# Reading the ZraP Surface Through a Three-Helix Minibinder

The target is the signaling pathway modulator ZraP from *Halomonas beimenensis*; the sequence used here may be one domain of it. The binder is a 68-residue minibinder built from three helices. Every structure and every binding effect described below is calculated by computer, and none has been measured in a laboratory.

Target sequence: MGPGMMGGYGPGPEYGFWSLLNDDQREQARTLMQDFRDDQYERGGEMMALQRQLMALIHAEGDIDTDAVADTQARLAELQRQIWQEHRRLHRSLFELLDEEQRRRLSPQAEE

Starting binder sequence: MLSPRERKIEEMLRILREFMRFFGYSPHFAQDLIPIYRDMFEDADDEELEEQYEELREQYRRFFGDEF

Folding the sequences together gives this model.
């Protein structure tokens, strides 16, 4: 049982989200999806760099620099929040492409 | 059993799942996005699909091949 957005089983539409879009909306969705992908790739690189920095701090010889560890962990937490926020923003932007009729066809069983 | 084009799309979706797994997205959010990506790739013409495939392969190689 998938979400109604995927054209799941039951009385929902035969088509998923992409099939509802007209040509202009598909062009906009492609741009949104590509921008999201590029942003996530950049965030992934930033996350890996911070994770490597954290491991270097923890494995350094001598006493652990606890202030630097805490700072790096805070930066990782903020980056992860940004990643999730960008994901939610994509879902909102894709939904906002749809007019009211398309929205009804996409989620006829969804509550408000 | 899958055509060369279909195999390419499946590889692209596999790469996207690996990125989603790395970012810790919930399975619910992944369930929403993967079918949209599939339909988008299936709708692309061969030239556009090849360009996106090459880009994803390069991103995967750089990201998971220790380029970061």
């Amino acid at each position: 049982m998938g979400p109604g957005m995927m054209g799941g089983y039951g009385p929902g539409p035969e088509y998923g989200f992409w099939s509802l879009l007209n040509d202009d909306q598909r062009e906009q969705a492609r741009t949104l999806m590509q921008d999201f992908r590029d942003d996530q790739y950049e965030r992934g690189g930033e996350m890996m760099a911070l994770q490597r920095q954290l491991m270097a701090l923890i494995h350094a010889e001598g006493d652990i620099d606890t202030d630097a560890v805490a700072d790096t962990q805070a930066r990782l937490a903020e980056l992860q929040r940004q990643i999730w926020q960008e994901h939610r923003r994509l879902h909102r932007s894709l939904f906002e492409l749809l007019d009211e009729e398309q929205r009804r066809r996409l989620s006829p069983q969804a509550e408000e | 059993m899958l055509s060369p084009r279909e195999r390419k799309i499946e590889e692209m979706l596999r790469i996207l799942r690996e990125f989603m797994r790395f970012f810790g997205y919930s399975p619910h959010f992944a369930q929403d996005l993967i079918p949209i990506y599939r339909d988008m790739f299936e709708d692309a013409d061969d030239e556009e699909l090849e360009e996106q495939y090459e880009e994803l392969r390069e991103q995967y190689r750089r990201f998971f091949g220790d380029e970061f």

The site lies on target helices, in two stretches: Phe17 to Gln51 and Gln80 to Leu94. It offers three kinds of surface. Trp18, Met33, Met47, Met48 and Leu90 are greasy. Arg26, Arg30, Arg37 and Arg43 carry positive charge. Gln40, Tyr41 and His87 can both pack and hydrogen-bond.

In the starting model, binder helix 1 lays Phe19, Phe22 and Phe23 along the middle of this site. Helix 2 reaches toward Trp18 with Met40 and pairs Asp43 with Arg26 and Arg30. Helix 3 runs beside Arg37, where Glu55 forms a salt bridge despite sitting close to the like-charged Asp38 of the target.

Each variant below is compared with the incumbent, meaning the best design so far.

## The Arg37 edge and the outer face of helix 2

The first variant carries Q31R, on helix 2 of the binder. Gln31 makes no steady contact with the target. Computed binding goes up, so this variant becomes the incumbent. Yet Arg31 makes no steady contact either. Elsewhere, binder Phe22 gains packing on Gly44 while Tyr25 loses His87. These small shifts don't clearly explain the gain.

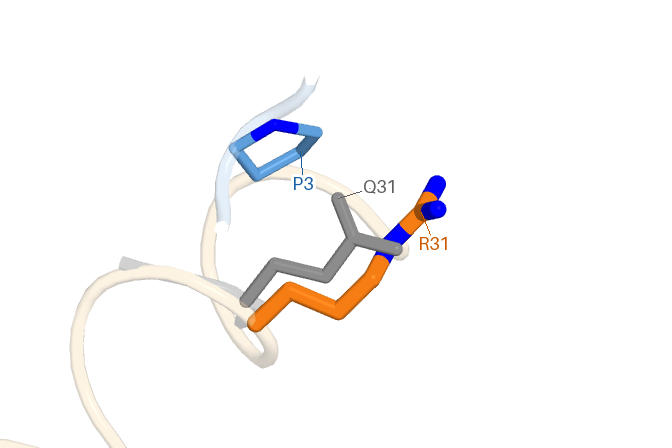
Close-up of Q31R, with the old side chain in gray, the new one in orange and the target's Pro3 in blue. Throughout, dashed lines are the polar contacts of just the one model drawn; the text goes by what most predictions agree on, which may be fewer bonds.

Next comes L16D, on helix 1, where Leu16 packs against the target's Arg37. The variant is predicted to bind worse, and the incumbent stays. Asp16 does form a salt bridge with Arg37, but binder Glu55 loses its own bridge to the same residue, and Phe22 loses Gly44. The new charge pair probably replaces an existing one rather than adding to it.

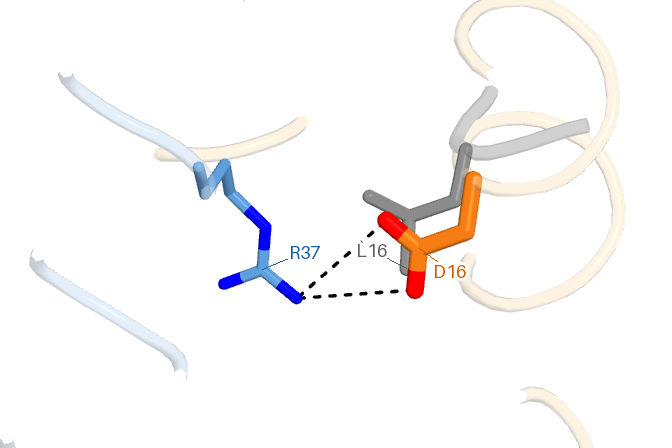
Close-up of L16D beside the target's Arg37.

## Contacts along helices 2 and 3

Two changes arrive together in Y37A + Q59R. Tyr37, on helix 2, packs on Met33 of the target; Gln59, on helix 3, packs on Tyr41. The predicted effect is strongly negative, and the incumbent is kept. The model no longer settles on a reliable complex, so there are no new contacts to read. Alanine is probably too small to replace tyrosine's packing, but the pair can't show which change does the harm.

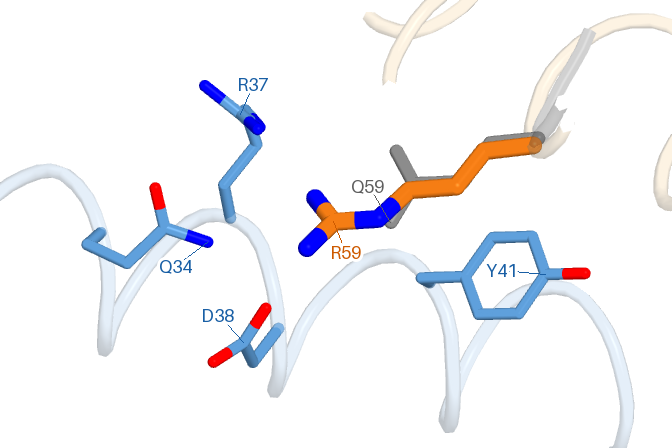
Close-up of Q59R, laid onto the earlier design's pose, near the target's Gln34, Arg37, Asp38 and Tyr41.

The next pair is F23P + Q59M. Phe23, near the end of helix 1, packs on Gln40, Arg43, Gly44 and Ile83, and Gln59 again packs on Tyr41. Computed binding is about level, so the incumbent remains. Pro23 now touches only Gln80, while Met59 packs on both Arg37 and Tyr41. Binder Tyr25 regains His87, Phe29 swaps Phe36 for Arg88, Asp32 gains a hydrogen bond to His91, and Phe22 loses Met48. The gains may offset the lost ring at position 23, though the two changes can't be separated.

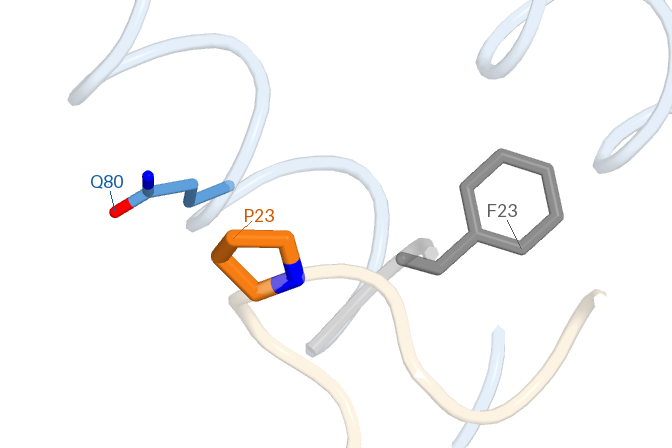
Close-up of F23P near the target's Gln80, with the old binder laid onto the new pose.

M40Y changes helix 2 where Met40 packs on the target's Trp18, Arg30 and Met33. This variant is predicted to bind far worse, and the incumbent holds. No dependable complex is modelled, so the contacts give no direct explanation. One possibility is that a rigid ring can't follow this surface as a flexible methionine does.

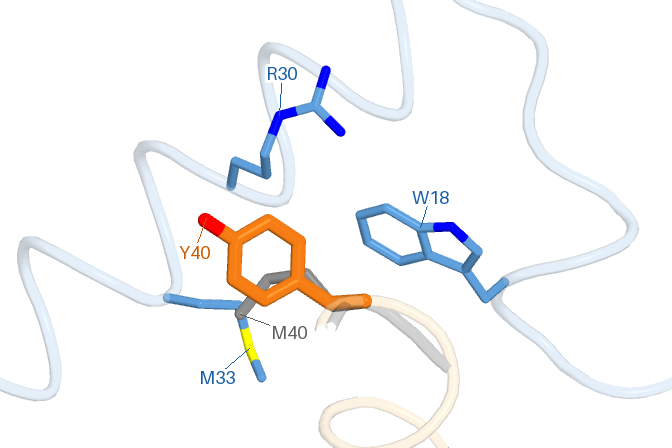
Close-up of M40Y, laid onto the earlier design's pose, near the target's Trp18, Arg30 and Met33.

## Helix 3 beside Arg37

With L56Q, the change falls on a helix 3 leucine that packs on the target's Arg37. There is essentially no predicted effect, and the incumbent carries on. Gln56 makes only faint contact with Arg37 and Tyr41. Glu55 loses its salt bridge to Arg37, and Phe22 loses Gly44 and Met48. Against that, Phe23 gains Met47, and the side chain of Tyr37 gains a hydrogen bond to the backbone of Met33. These gains and losses may roughly cancel.

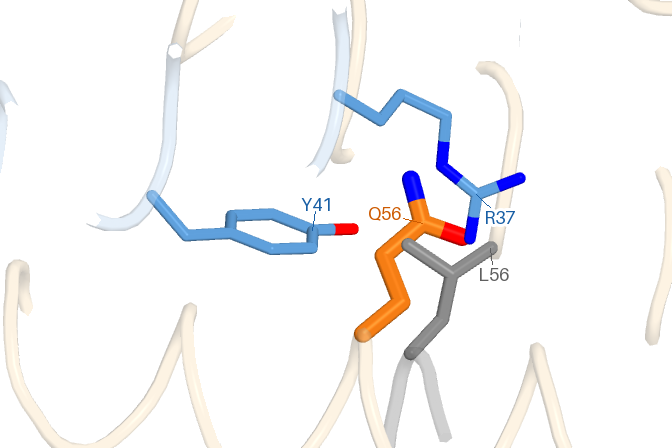
Close-up of L56Q near the target's Arg37 and Tyr41.

Q52E also faces Arg37, to which Gln52 hydrogen-bonds. Computed binding goes down, and the incumbent is unchanged. Glu52 turns the hydrogen bond into a salt bridge. Phe23 gains a hydrogen bond from its backbone to Gln80, Tyr25 regains His87, and Phe22 loses Gly44. Because Glu55 already pairs with Arg37, a second acid may have little to add, but that alone doesn't account for a loss.

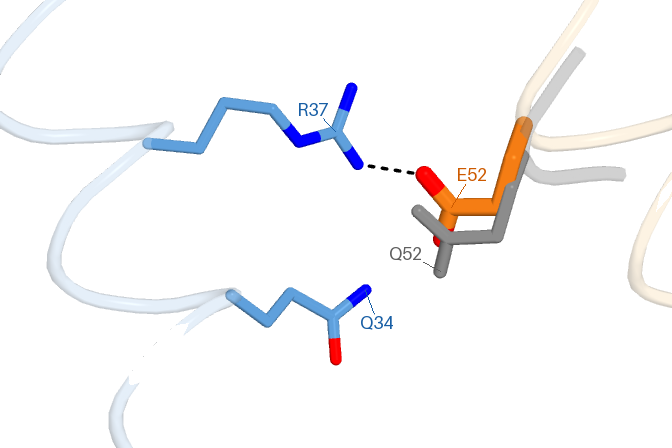
Close-up of Q52E near the target's Gln34 and Arg37.

## Position 23 and the end of helix 3

F23E returns to the phenylalanine that packs on Gln40, Arg43, Gly44 and Ile83 of the target. The predicted effect is strongly negative, leaving the incumbent in place. The model finds no trustworthy pose. A charged glutamate is probably costly where a greasy ring had packed, even with Arg43 nearby.

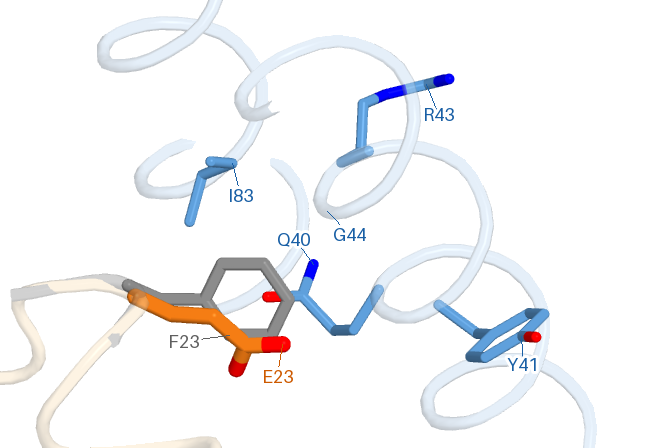
Close-up of F23E, laid onto the earlier design's pose, near the target's Gln40, Tyr41, Arg43, Gly44 and Ile83.

R62V sits toward the end of helix 3, where Arg62 hydrogen-bonds to the target's Tyr41. The variant is predicted to bind worse, and the incumbent is retained. The binder adopts a different pose, in which Val62 packs on Phe95. Valine can't make the side-chain hydrogen bond that arginine offered Tyr41, which may help explain the shift.

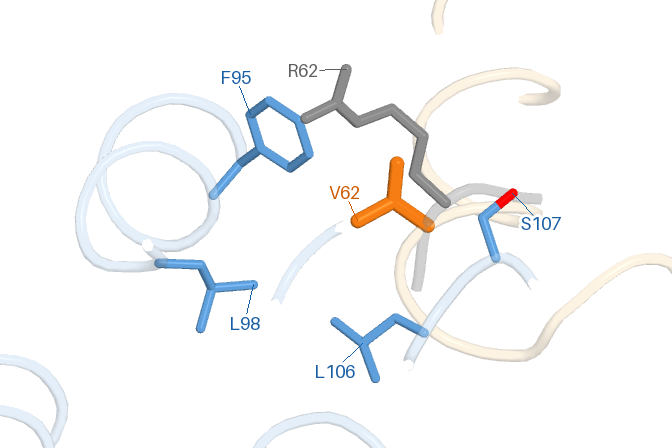
Close-up of R62V near the target's Phe95, Leu98, Leu106 and Ser107, with the old binder laid onto the new pose.

R62I places another greasy, branched side chain at the same spot, again giving up the hydrogen bond to Tyr41. Computed binding drops sharply, and the incumbent stands. This time no pose is reliable enough to interpret. The same loss of polarity is a likely factor.

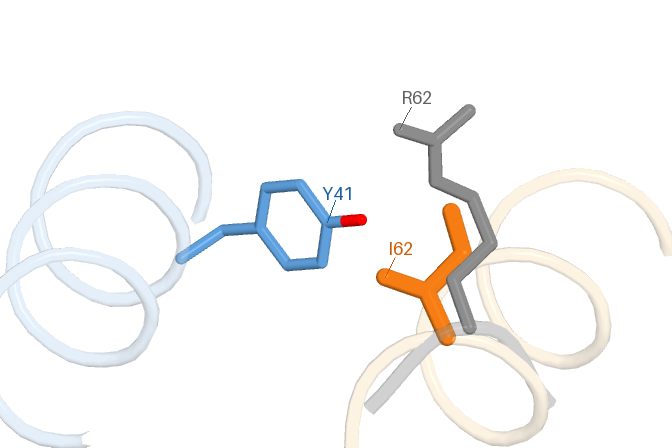
Close-up of R62I, laid onto the earlier design's pose, near the target's Tyr41.

F23L keeps position 23 greasy but exchanges the ring for a smaller side chain. The old phenylalanine still packs on Gln40, Arg43, Gly44 and Ile83. Computed binding goes up by a large margin, and this variant is the new incumbent. Leu23 keeps all of those contacts except Gly44. Nearby, Leu33 trades Leu90 for His87, and Phe29 loses Phe36. The contact count doesn't explain the gain; leucine's smaller size may simply suit this spot better.

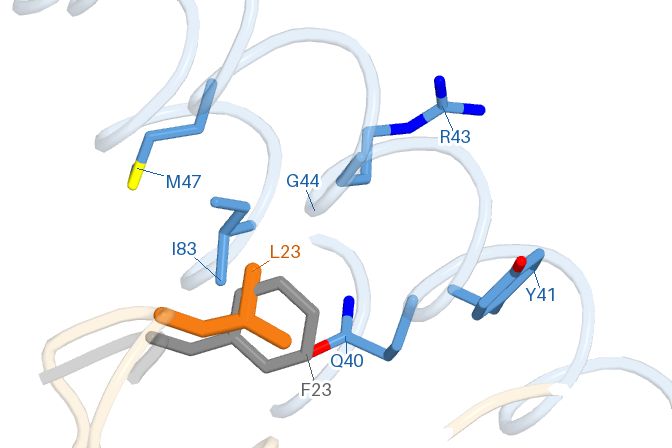
Close-up of F23L near the target's Gln40, Tyr41, Arg43, Gly44, Met47 and Ile83.

E11K reverses a charge on helix 1, at a glutamate with no steady contact to the target. The predicted effect is close to nil, so the incumbent remains. Lys11 makes no steady contact either, which fits a position outside the interface.

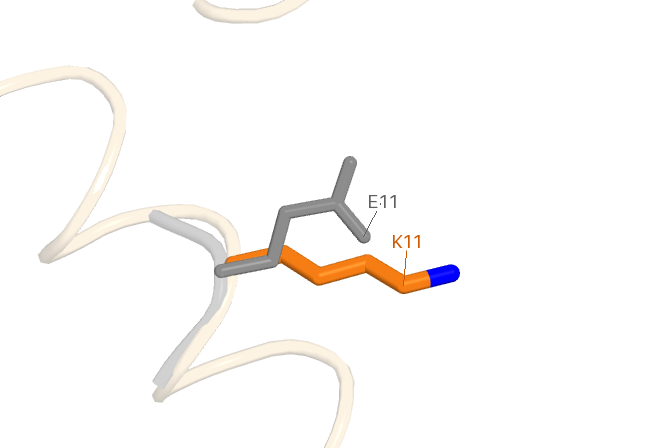
Close-up of E11K, with no target residue close enough to be drawn.

## The loop, the Trp18 end and the far helix

Y25T + F63V trims two aromatic residues at once. Tyr25, in the loop after helix 1, hydrogen-bonds to the target's Gln40 and packs on Gln40, Ile83 and His87. Phe63, on helix 3, packs on Tyr41, Gly44, Gly45 and Met48. The pair is predicted to bind better and becomes the incumbent. Thr25 now packs on and hydrogen-bonds to His87, while Val63 keeps Tyr41 and Gly44. Leu23 gains Met47, Leu33 trades His87 for Leu90, and the side chain of Tyr37 gains a hydrogen bond to the backbone of Met33. Relieving bulk may help, but the credit can't be divided between the two changes.

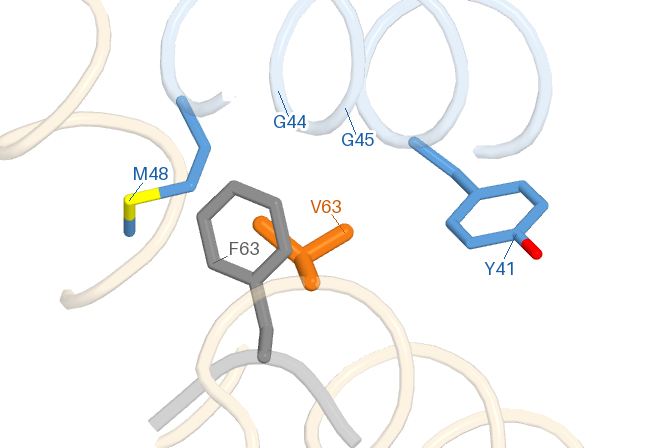
Close-up of F63V near the target's Tyr41, Gly44, Gly45 and Met48.

L33W + M40W goes the other way, adding two large rings to helix 2. Leu33 packs on Phe36 and Leu90 of the target, and Met40 on Trp18, Arg30 and Met33. Computed binding goes down, and the incumbent survives. Yet the contacts grow: Trp33 adds His87, with a hydrogen bond, as well as His91 and Leu94, and Trp40 adds Gln34. Phe19 gains Gln40 and Gly44, and Phe29 gains Trp84. Tyr37 loses its hydrogen bond to Met33. The added bulk may carry a cost that the contacts don't show, and the pair doesn't reveal which tryptophan matters more.

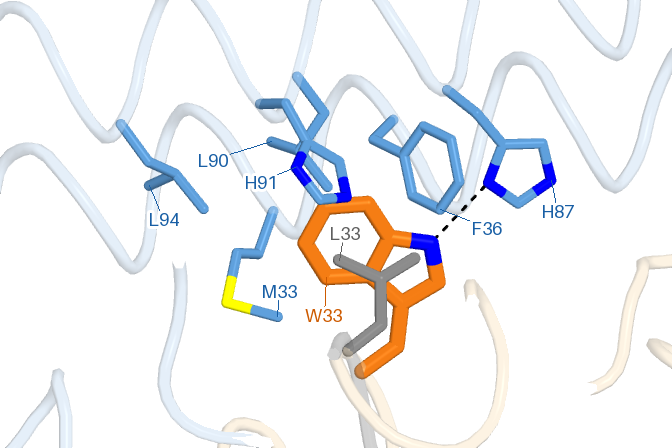
Close-up of L33W near the target's Met33, Phe36, His87, Leu90, His91 and Leu94.

R7Q removes a positive charge near the start of helix 1, where Arg7 has no steady target contact. The variant is predicted to bind about as well as the incumbent, which is kept. Gln7 makes no steady contact either, so little change is expected.

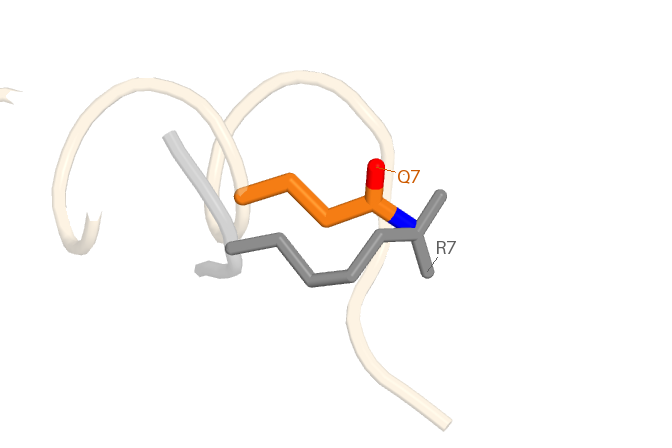
Close-up of R7Q, with no target residue close enough to be drawn.

Q52E is now tried in the newer background, where Gln52 still hydrogen-bonds to the target's Arg37. Here computed binding barely moves, and the incumbent stays. Glu52 packs on Arg37, forms a salt bridge with it and hydrogen-bonds to Gln34. As before, extra contacts bring no predicted gain, perhaps because Arg37 already has Glu55 as a partner.

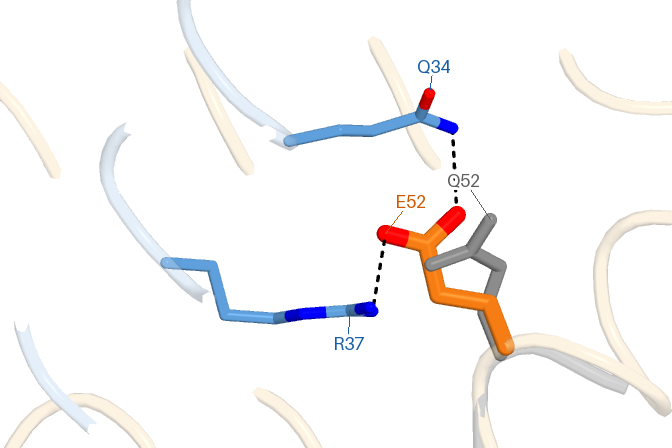
Close-up of Q52E, in the newer background, near the target's Gln34 and Arg37.

F29L replaces a helix 2 ring that packs on the target's His87. The predicted effect is neutral, and the incumbent is unchanged. Leu29 still packs on His87, so a greasy side chain seems to be enough here without an aromatic ring.

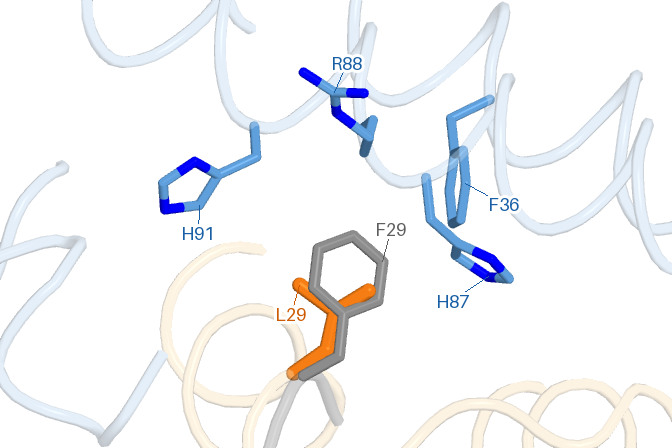
Close-up of F29L near the target's Phe36, His87, Arg88 and His91.

D43Y + Q59L alters two polar positions. Asp43, on helix 2, forms salt bridges with Arg26 and Arg30 of the target; Gln59, on helix 3, hydrogen-bonds to Asp38 and packs on Tyr41. The variant is predicted to bind far worse, and the incumbent is kept. No dependable pose remains. Losing the negative charge opposite two arginines is a plausible cause, though Q59L may also contribute.

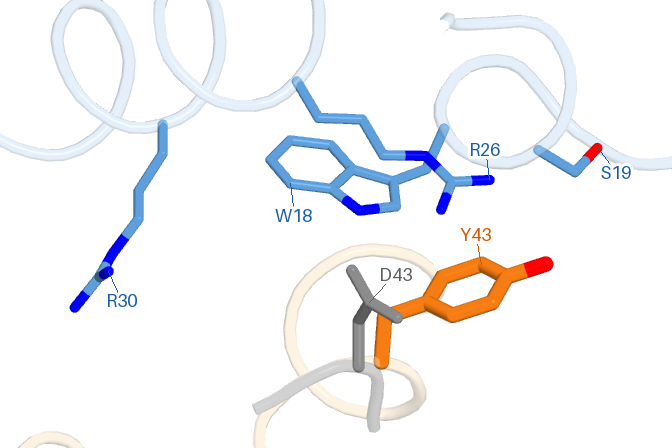
Close-up of D43Y, laid onto the earlier design's pose, near the target's Trp18, Ser19, Arg26 and Arg30.

The best design overall is therefore the variant that brought in Y25T + F63V, which also carries Q31R and F23L. It is predicted to bind far better than the starting binder.

Final binder sequence: MLSPRERKIEEMLRILREFMRFLGTSPHFARDLIPIYRDMFEDADDEELEEQYEELREQYRRVFGDEF

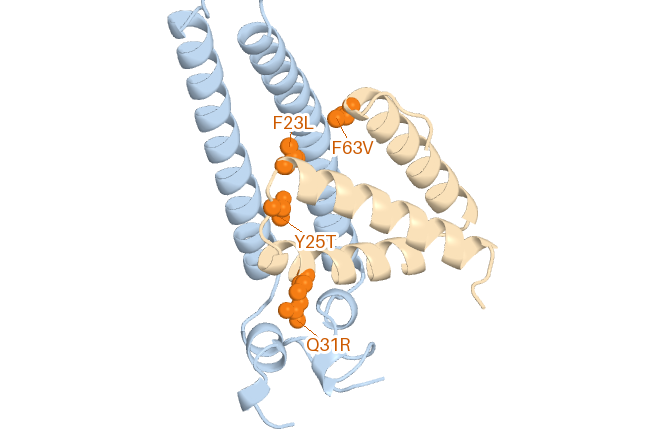
The whole final complex, with the target in pale blue, the binder in pale orange and the side chains that differ from the start shown as orange spheres.

## What this target wants from a binder

The predictions favor a greasy core of moderate size. On helix 1, Phe22 covers Gly44, Met47, Met48 and Gln51, while position 23 does best with leucine. There, phenylalanine is modelled as weaker and glutamate as far worse; proline comes out level with phenylalanine, but only alongside Q59M. On helix 2, Leu33, Ile36, Tyr37 and Met40 cover Phe17, Trp18, Met33 and Leu90. Met40 looks hard to replace: tyrosine is strongly disfavored, and tryptophan appears only in a losing pair. Position 29 accepts phenylalanine or leucine.

Charge needs placing with care. Asp43 opposite Arg26 and Arg30 is worth keeping, although its only test came with a second change. Glu55 already serves Arg37, and further acids at positions 16 and 52 bring no predicted gain. Leucine is preferred over aspartate at 16, while glutamine remains a sound choice at 52. Position 62 favors arginine over valine or isoleucine near Tyr41.

Smaller side chains at 25 and 63 are favored as a pair, with their separate effects unknown. Arginine at 31 is favored for reasons the contacts don't show, while changes at 7 and 11, away from the interface, hardly matter. The main things to avoid are a charge at position 23, greasy replacements for Arg62, and bulk added only to gain contacts, since more contacts don't reliably mean better predicted binding.